A glutamine in a short helix, with a leucine and a serine close by, is the most distinctive residue of this site on the large polyvalent protein associated domain-containing protein. The site also takes in a strand with an arginine and a glutamate, tyrosine-bearing loops and a largely hydrophobic helical face.

Target sequence: MDKSHVYVKVDNRGCIIRCEGGYTTPADLTGWVQIDKGYGDRYNLCQSNYFDGNLYTEDGIPCYKLVDGKVMDRTLEEIAADRTALPAPMPTQEERISALESAMLSMMGVNIDV

Starting minibinder, 77 residues: MTKEEKYEARREALINEIITTAPNADMELARLANAVDASGDENAEEIKEALKREIAEEMARKVERLLKHFIKEVEAL

Predicted starting complex, target first:
Amino acid sequence: MDKSHVYVKVDNRGCIIRCEGGYTTPADLTGWVQIDKGYGDRYNLCQSNYFDGNLYTEDGIPCYKLVDGKVMDRTLEEIAADRTALPAPMPTQEERISALESAMLSMMGVNIDV
Amino acid sequence: MTKEEKYEARREALINEIITTAPNADMELARLANAVDASGDENAEEIKEALKREIAEEMARKVERLLKHFIKEVEAL
């Protein structure tokens, strides 16, 4: 049984914007950085299990960064600075997620009536 | 653990991975959409719709792969 690899995608500041690996390993790894590998759900289902918390705050600010190949928590000061630069308010996160899920289900041929 | 308990544990792990996909995809789309708006591109709305479609297609492929894996795990119990 081979180890599952964990990959992250970062922005131009090194903030982690995606985590994929194991059973969800991207077909094209261009632009992804391998940060770890191992056995078990932490690695096989890494999107929900690798990090102790969410990748983003509720208002969309990255919680983690990659420094010299190592995952580091972003500080409250870093997060607060980003928050002051946020654009105008958007629809709520729940509204945005619902719209994206509906689009996904339509792609799969499933129509969900509310 | 009984077979039923193993099944439920694997089902829960799969469901958690699937439901985590949507909020992460939402944040990625929001960040890309903001970058498109900031660029001033006259086709911004068309580009944002294409991004939403691409991200939704990726989500669908991930869910399919996770379900296929879950079926293999259950068959091995």

All structures here were modeled, and every verdict on binding is a prediction drawn from those models, with nothing measured. Each trial was made on the best design so far, called the template.

Trial 1 changed P to E at position 23, in the binder's first helix, where proline rested against target I97. Against the template, the variant had a large advantage in predicted binding, and it became the new template. The glutamate found no steady partner, so the gain may have come from removing a proline, which strains a helix and cannot donate a backbone hydrogen bond.

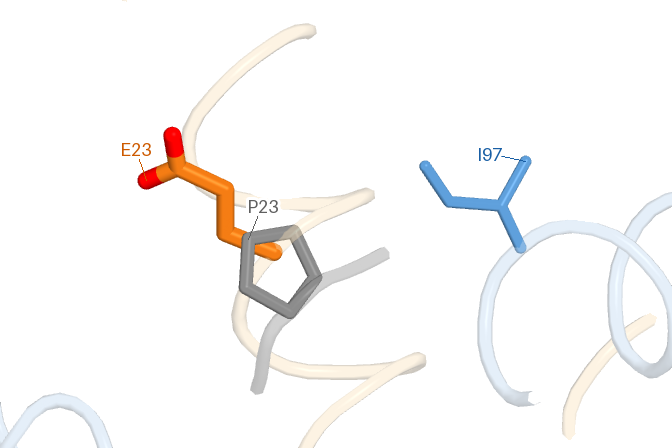
P to E at position 23 near target I97, with the old side chain gray, the new one orange and target residues blue. Dashes in these pictures mark polar contacts in a single prediction; only those that persist from model to model count as bonds in the text.

Trial 2 changed L to R at position 66, in the second helix, where leucine lay against target Y23 and T24. Predicted affinity fell sharply, and the leucine stayed. The variant could not be placed reliably on the target, probably because a long, charged side chain suited this packing site poorly.

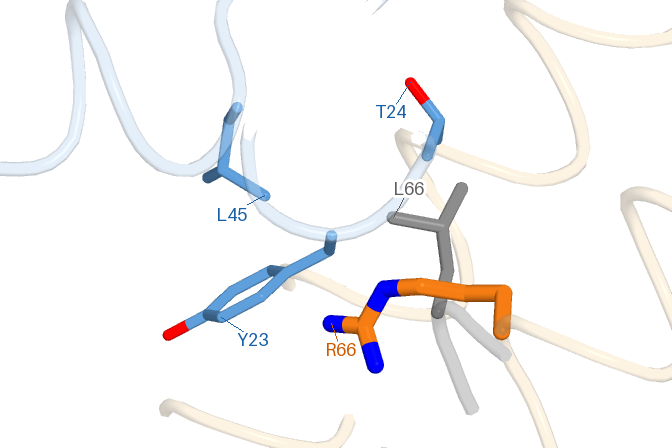
L to R at position 66, with target Y23, T24 and L45.

Trial 3 changed H to L at position 69, one turn along, where histidine also met target Y23. The modeled complex was likely looser than the template's, so histidine was retained. Leucine still touched Y23, leaving the loss unexplained by contacts, though a polar ring may pair better with the tyrosine.

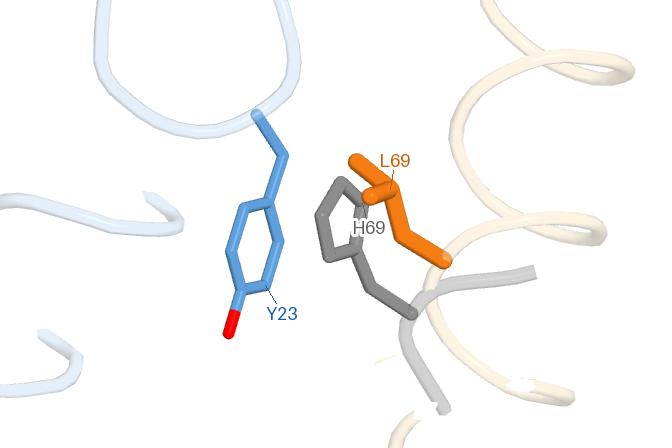
H to L at position 69, beside target Y23.

Trial 4 changed E to K at position 17, in the first helix. The glutamate had leaned on target L45 and Q47 and hydrogen-bonded to the S48 side chain and the backbone of Q47 and S48. Relative to the template, this made a far poorer predicted binder, and it was dropped. No dependable binding arrangement emerged. Lysine reverses the charge and cannot accept hydrogen bonds, which plausibly broke the network.

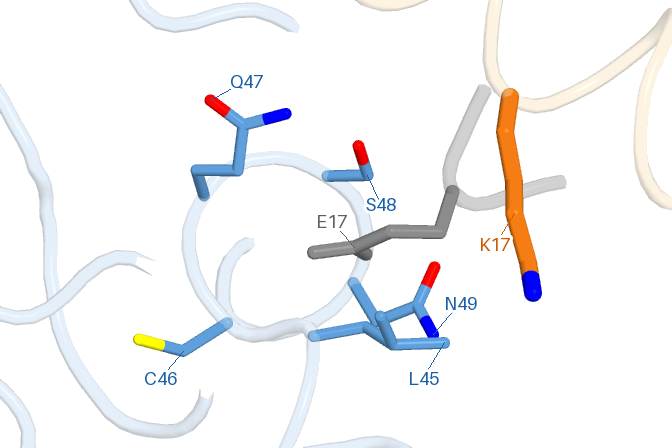
E to K at position 17, with target L45 through N49.

Trial 5 changed E to Q at position 17, within that same network. In predicted binding the advantage went to the template, which kept its glutamate. Glutamine still hydrogen-bonded to target Q47, S48 and the L45 backbone, but the bonds to the Q47 and S48 backbone changed or vanished. This suggests that the start of the target's short helix prefers a negatively charged acceptor.

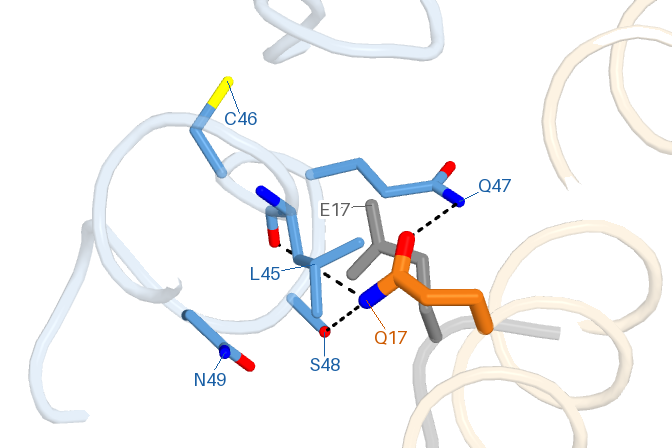
E to Q at position 17, with target L45 through N49.

Trial 6 changed A to Q at position 38, a first-helix site with no steady target contact. Predicted affinity held level, and the template stood. Glutamine only grazed target P87, apparently too lightly to matter.

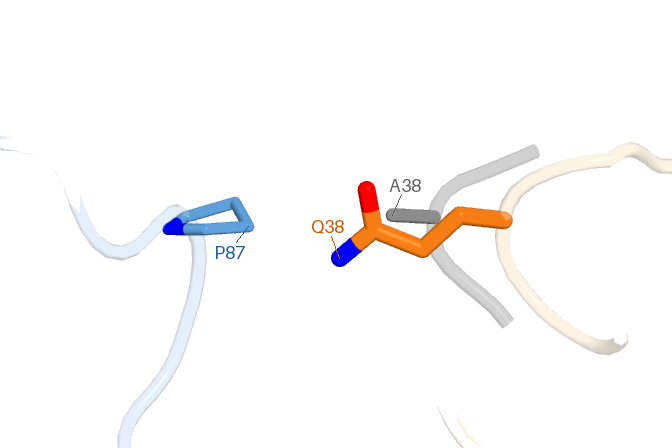
A to Q at position 38, near target P87.

Trial 7 combined E to D at position 17 with T to A at position 20, both of which had contacted target Q47 and S48. The modeled complex was likely no different in strength, and neither mutation was kept. Aspartate hydrogen-bonded to both residues, including the S48 backbone, and alanine still lay against them. That fits a preference for a carboxylate at 17, although the two effects were not separated.

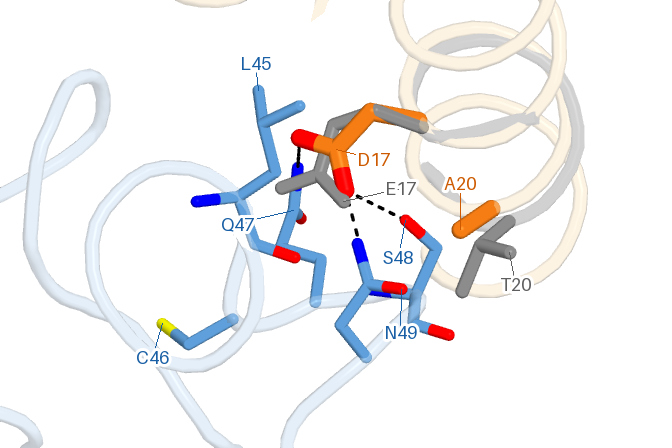
E to D at position 17 and T to A at position 20, with target L45 through N49.

Trial 8 combined M to G at position 27 with R to Q at position 65. The first-helix methionine had sat against target Y56 and G60, while the second-helix arginine touched T24 and hydrogen-bonded to the backbone of Y23 and T25. Relative to the template, the pair made a better predicted binder, and both were carried forward.

The new residues only brushed the target, but the binder shifted. Its E17, E23 and N24 gained hydrogen bonds to the target's C46 backbone, N54 and Q47 respectively, while its T21 and R31 each lost one. Shedding bulk may have allowed a better seating, though neither mutation can be credited alone.

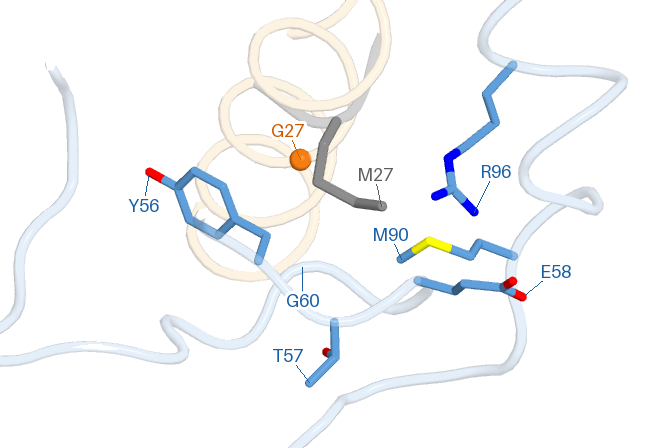
M to G at position 27, with nearby target residues including Y56, G60 and M90.

Trial 9 changed N to F at position 16, a first-helix residue that skimmed target S48. Predicted binding was a tie, leaving the template unchanged. The ring lay against S48, but binder E17 lost its bond to the target's C46 backbone, perhaps cancelling any benefit.

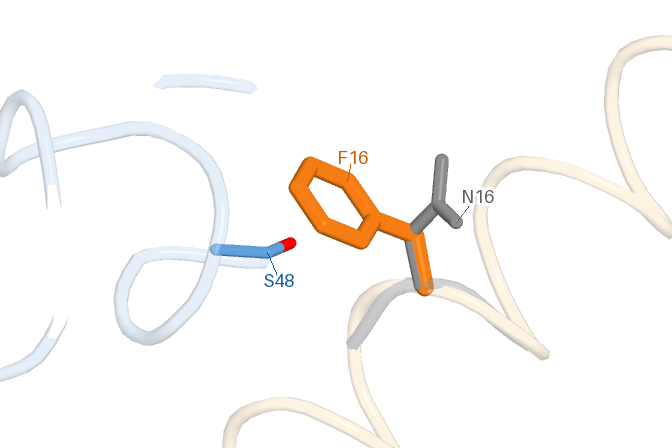
N to F at position 16, beside target S48.

Trial 10 paired T to S at position 21 with A to L at position 30, both in the first helix. Threonine had lightly touched target Q47, and alanine had met M90. Predicted affinity held steady, and neither was adopted. Serine kept the light contact, while leucine reached target D59, G60 and P89. Hydrogen bonds lost by binder D26 and N34 may have offset the added packing.

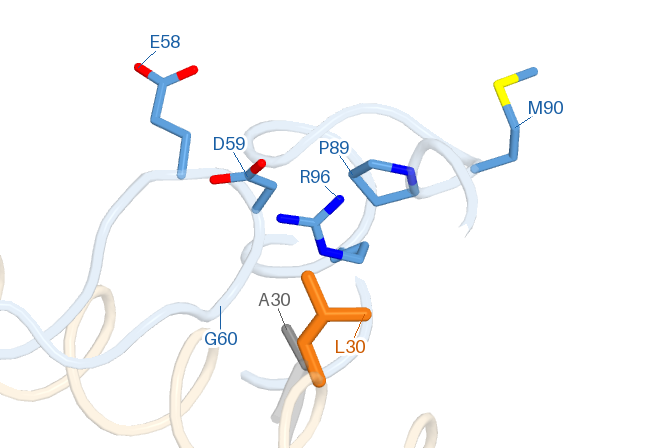
A to L at position 30, with target residues including D59, G60, P89 and M90.

Trial 11 changed Q to L at position 65, where glutamine just reached target Y23. The complex was predicted to be about as tight as before, so glutamine stayed. Leucine made only glancing contact with Y23 and T24, presumably burying little surface.

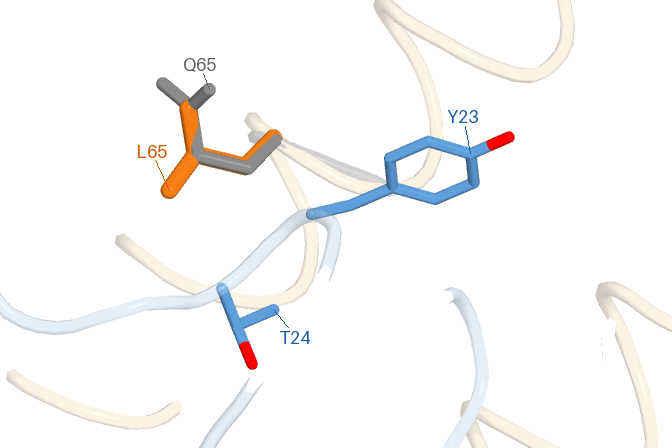
Q to L at position 65, with target Y23 and T24.

Trial 12 changed N to Y at position 24, in the first helix. Asparagine had hydrogen-bonded to target Q47 and the L55 backbone while resting on L55. Relative to the template, the mutation made a poorer predicted binder and was set aside. Tyrosine kept the L55 contacts and added Y56, but lost the Q47 bond. The binder shifted, with E17, E23 and D26 each losing a hydrogen bond, although E17 and T21 gained bonds to Q47. The ring was probably too bulky for the earlier seating.

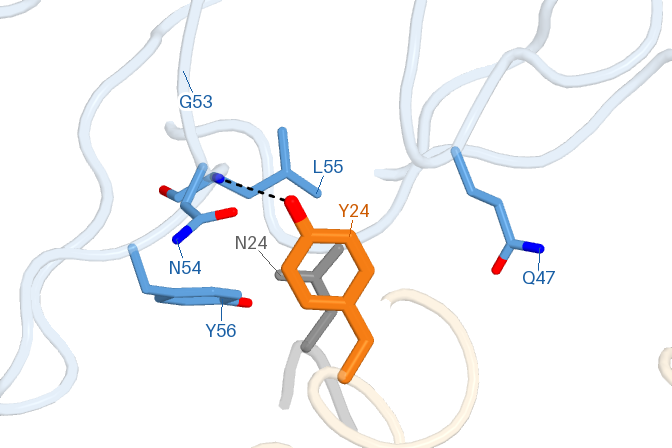
N to Y at position 24, with target residues including Q47, L55 and Y56.

Trial 13 changed E to A at position 49, a second-helix residue without a regular target partner. Variant and template tied in predicted binding, and the template remained. Alanine made no lasting contact either, as expected for a position outside the interface.

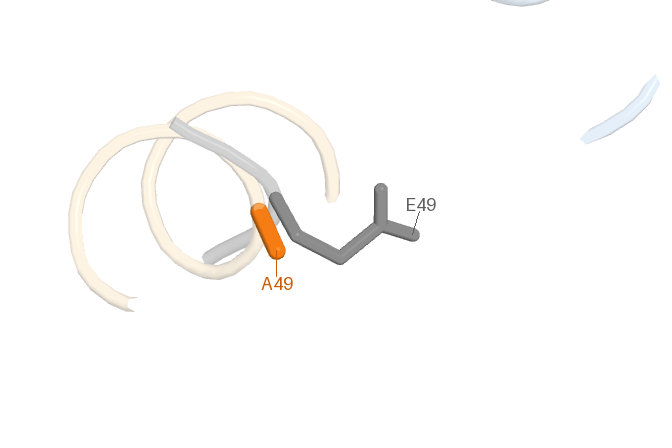
E to A at position 49, with no target residue close enough to draw.

Trial 14 tested T to S at position 21 alone, where threonine grazed target Q47. Predicted affinity was essentially unchanged, and threonine stayed. Serine made the same faint contact, suggesting that the methyl group contributed little.

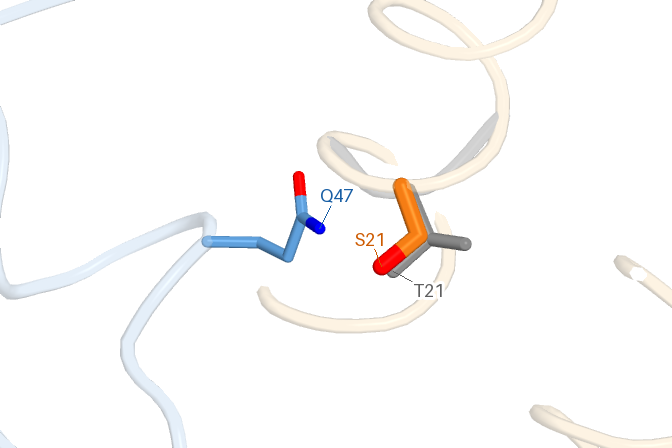
T to S at position 21, near target Q47.

Trial 15 changed N to T at position 34, in the first helix, where asparagine hydrogen-bonded to the target's D59 backbone and lay against L86 and P87. The modeled complex was likely neither tighter nor looser, and the template stood. Threonine kept the packing without the hydrogen bond, so that bond seemed dispensable.

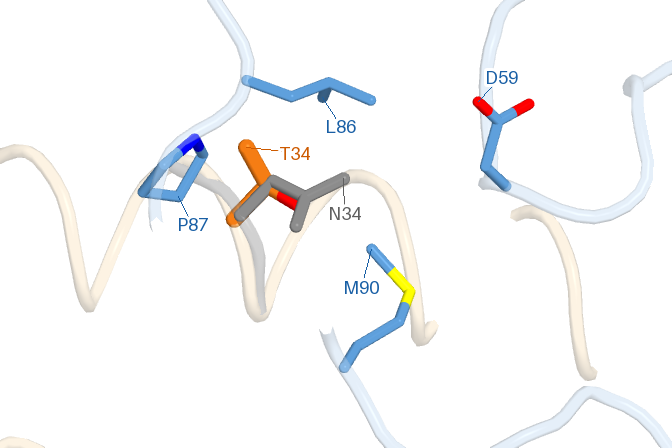
N to T at position 34, with target D59, L86, P87 and M90.

Trial 16 combined K to F at position 52 with R to E at position 61, both in the second helix. Lysine had brushed target A99 and L100, and arginine had hydrogen-bonded to the T24 backbone. Relative to the template, this made an equivalent predicted binder, and neither was kept. Phenylalanine settled against A99, L100 and A103, while glutamate had no steady partner. A gain and a loss may have cancelled, or both may have been minor.

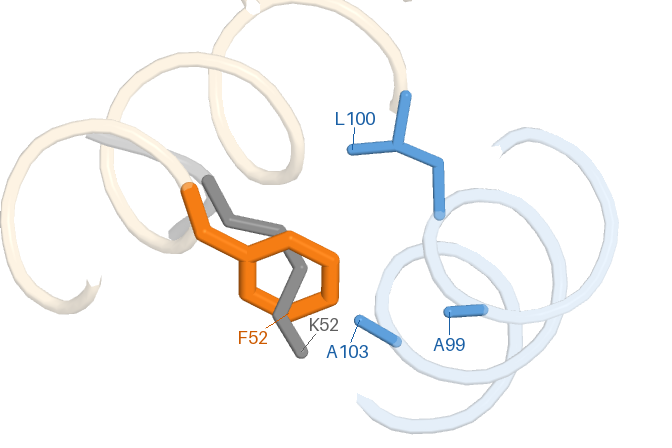
K to F at position 52, with target A99, L100 and A103.

Trial 17 changed M to V at position 59, where the second helix met target L100 and M104. Predicted binding against the template was a draw, and methionine stayed. The shorter valine reached only M104, which was apparently enough.

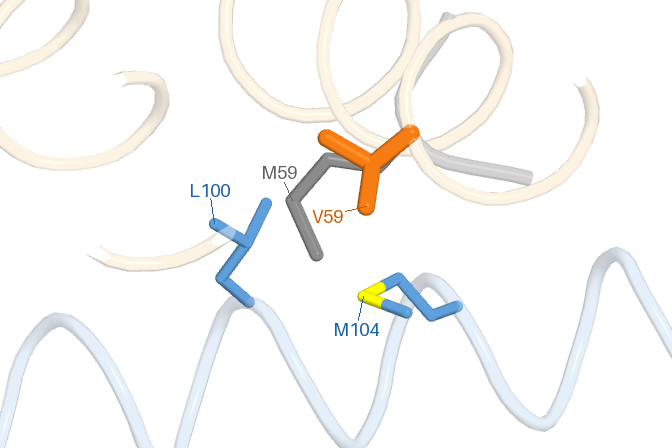
M to V at position 59, with target L100 and M104.

The best design overall came from trial 8 and carried P to E at position 23, M to G at position 27 and R to Q at position 65. Its interface was modeled with confidence, and its predicted binding was far better than the starting design's.

Final sequence: MTKEEKYEARREALINEIITTAENADGELARLANAVDASGDENAEEIKEALKREIAEEMARKVEQLLKHFIKEVEAL

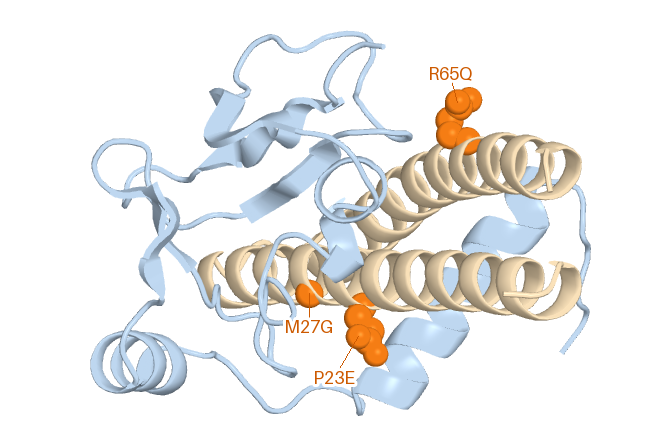
The whole final complex, with the target pale blue, the binder pale orange and side chains that differ from the start as orange spheres.

For this target, the predictions favor a carboxylate at binder position 17 to engage target Q47 and S48, and a compact hydrogen-bonding asparagine at 24 to bridge Q47 and L55. They also favor leucine at 66 and histidine at 69 against target Y23. Binder R10, D26, E28, E58 and K62 formed salt bridges with target D41, R96, R18 and E20, though no trial tested them. Either methionine or valine served at 59 against the target's hydrophobic helix.

The predictions argue against proline at 23, lysine or glutamine at 17, a large ring at 24, arginine at 66 and leucine at 69. They favor the smaller glycine and glutamine at 27 and 65 as a pair, whereas variants adding hydrophobic side chains at 16, 30, 52 or 65 brought no predicted gain.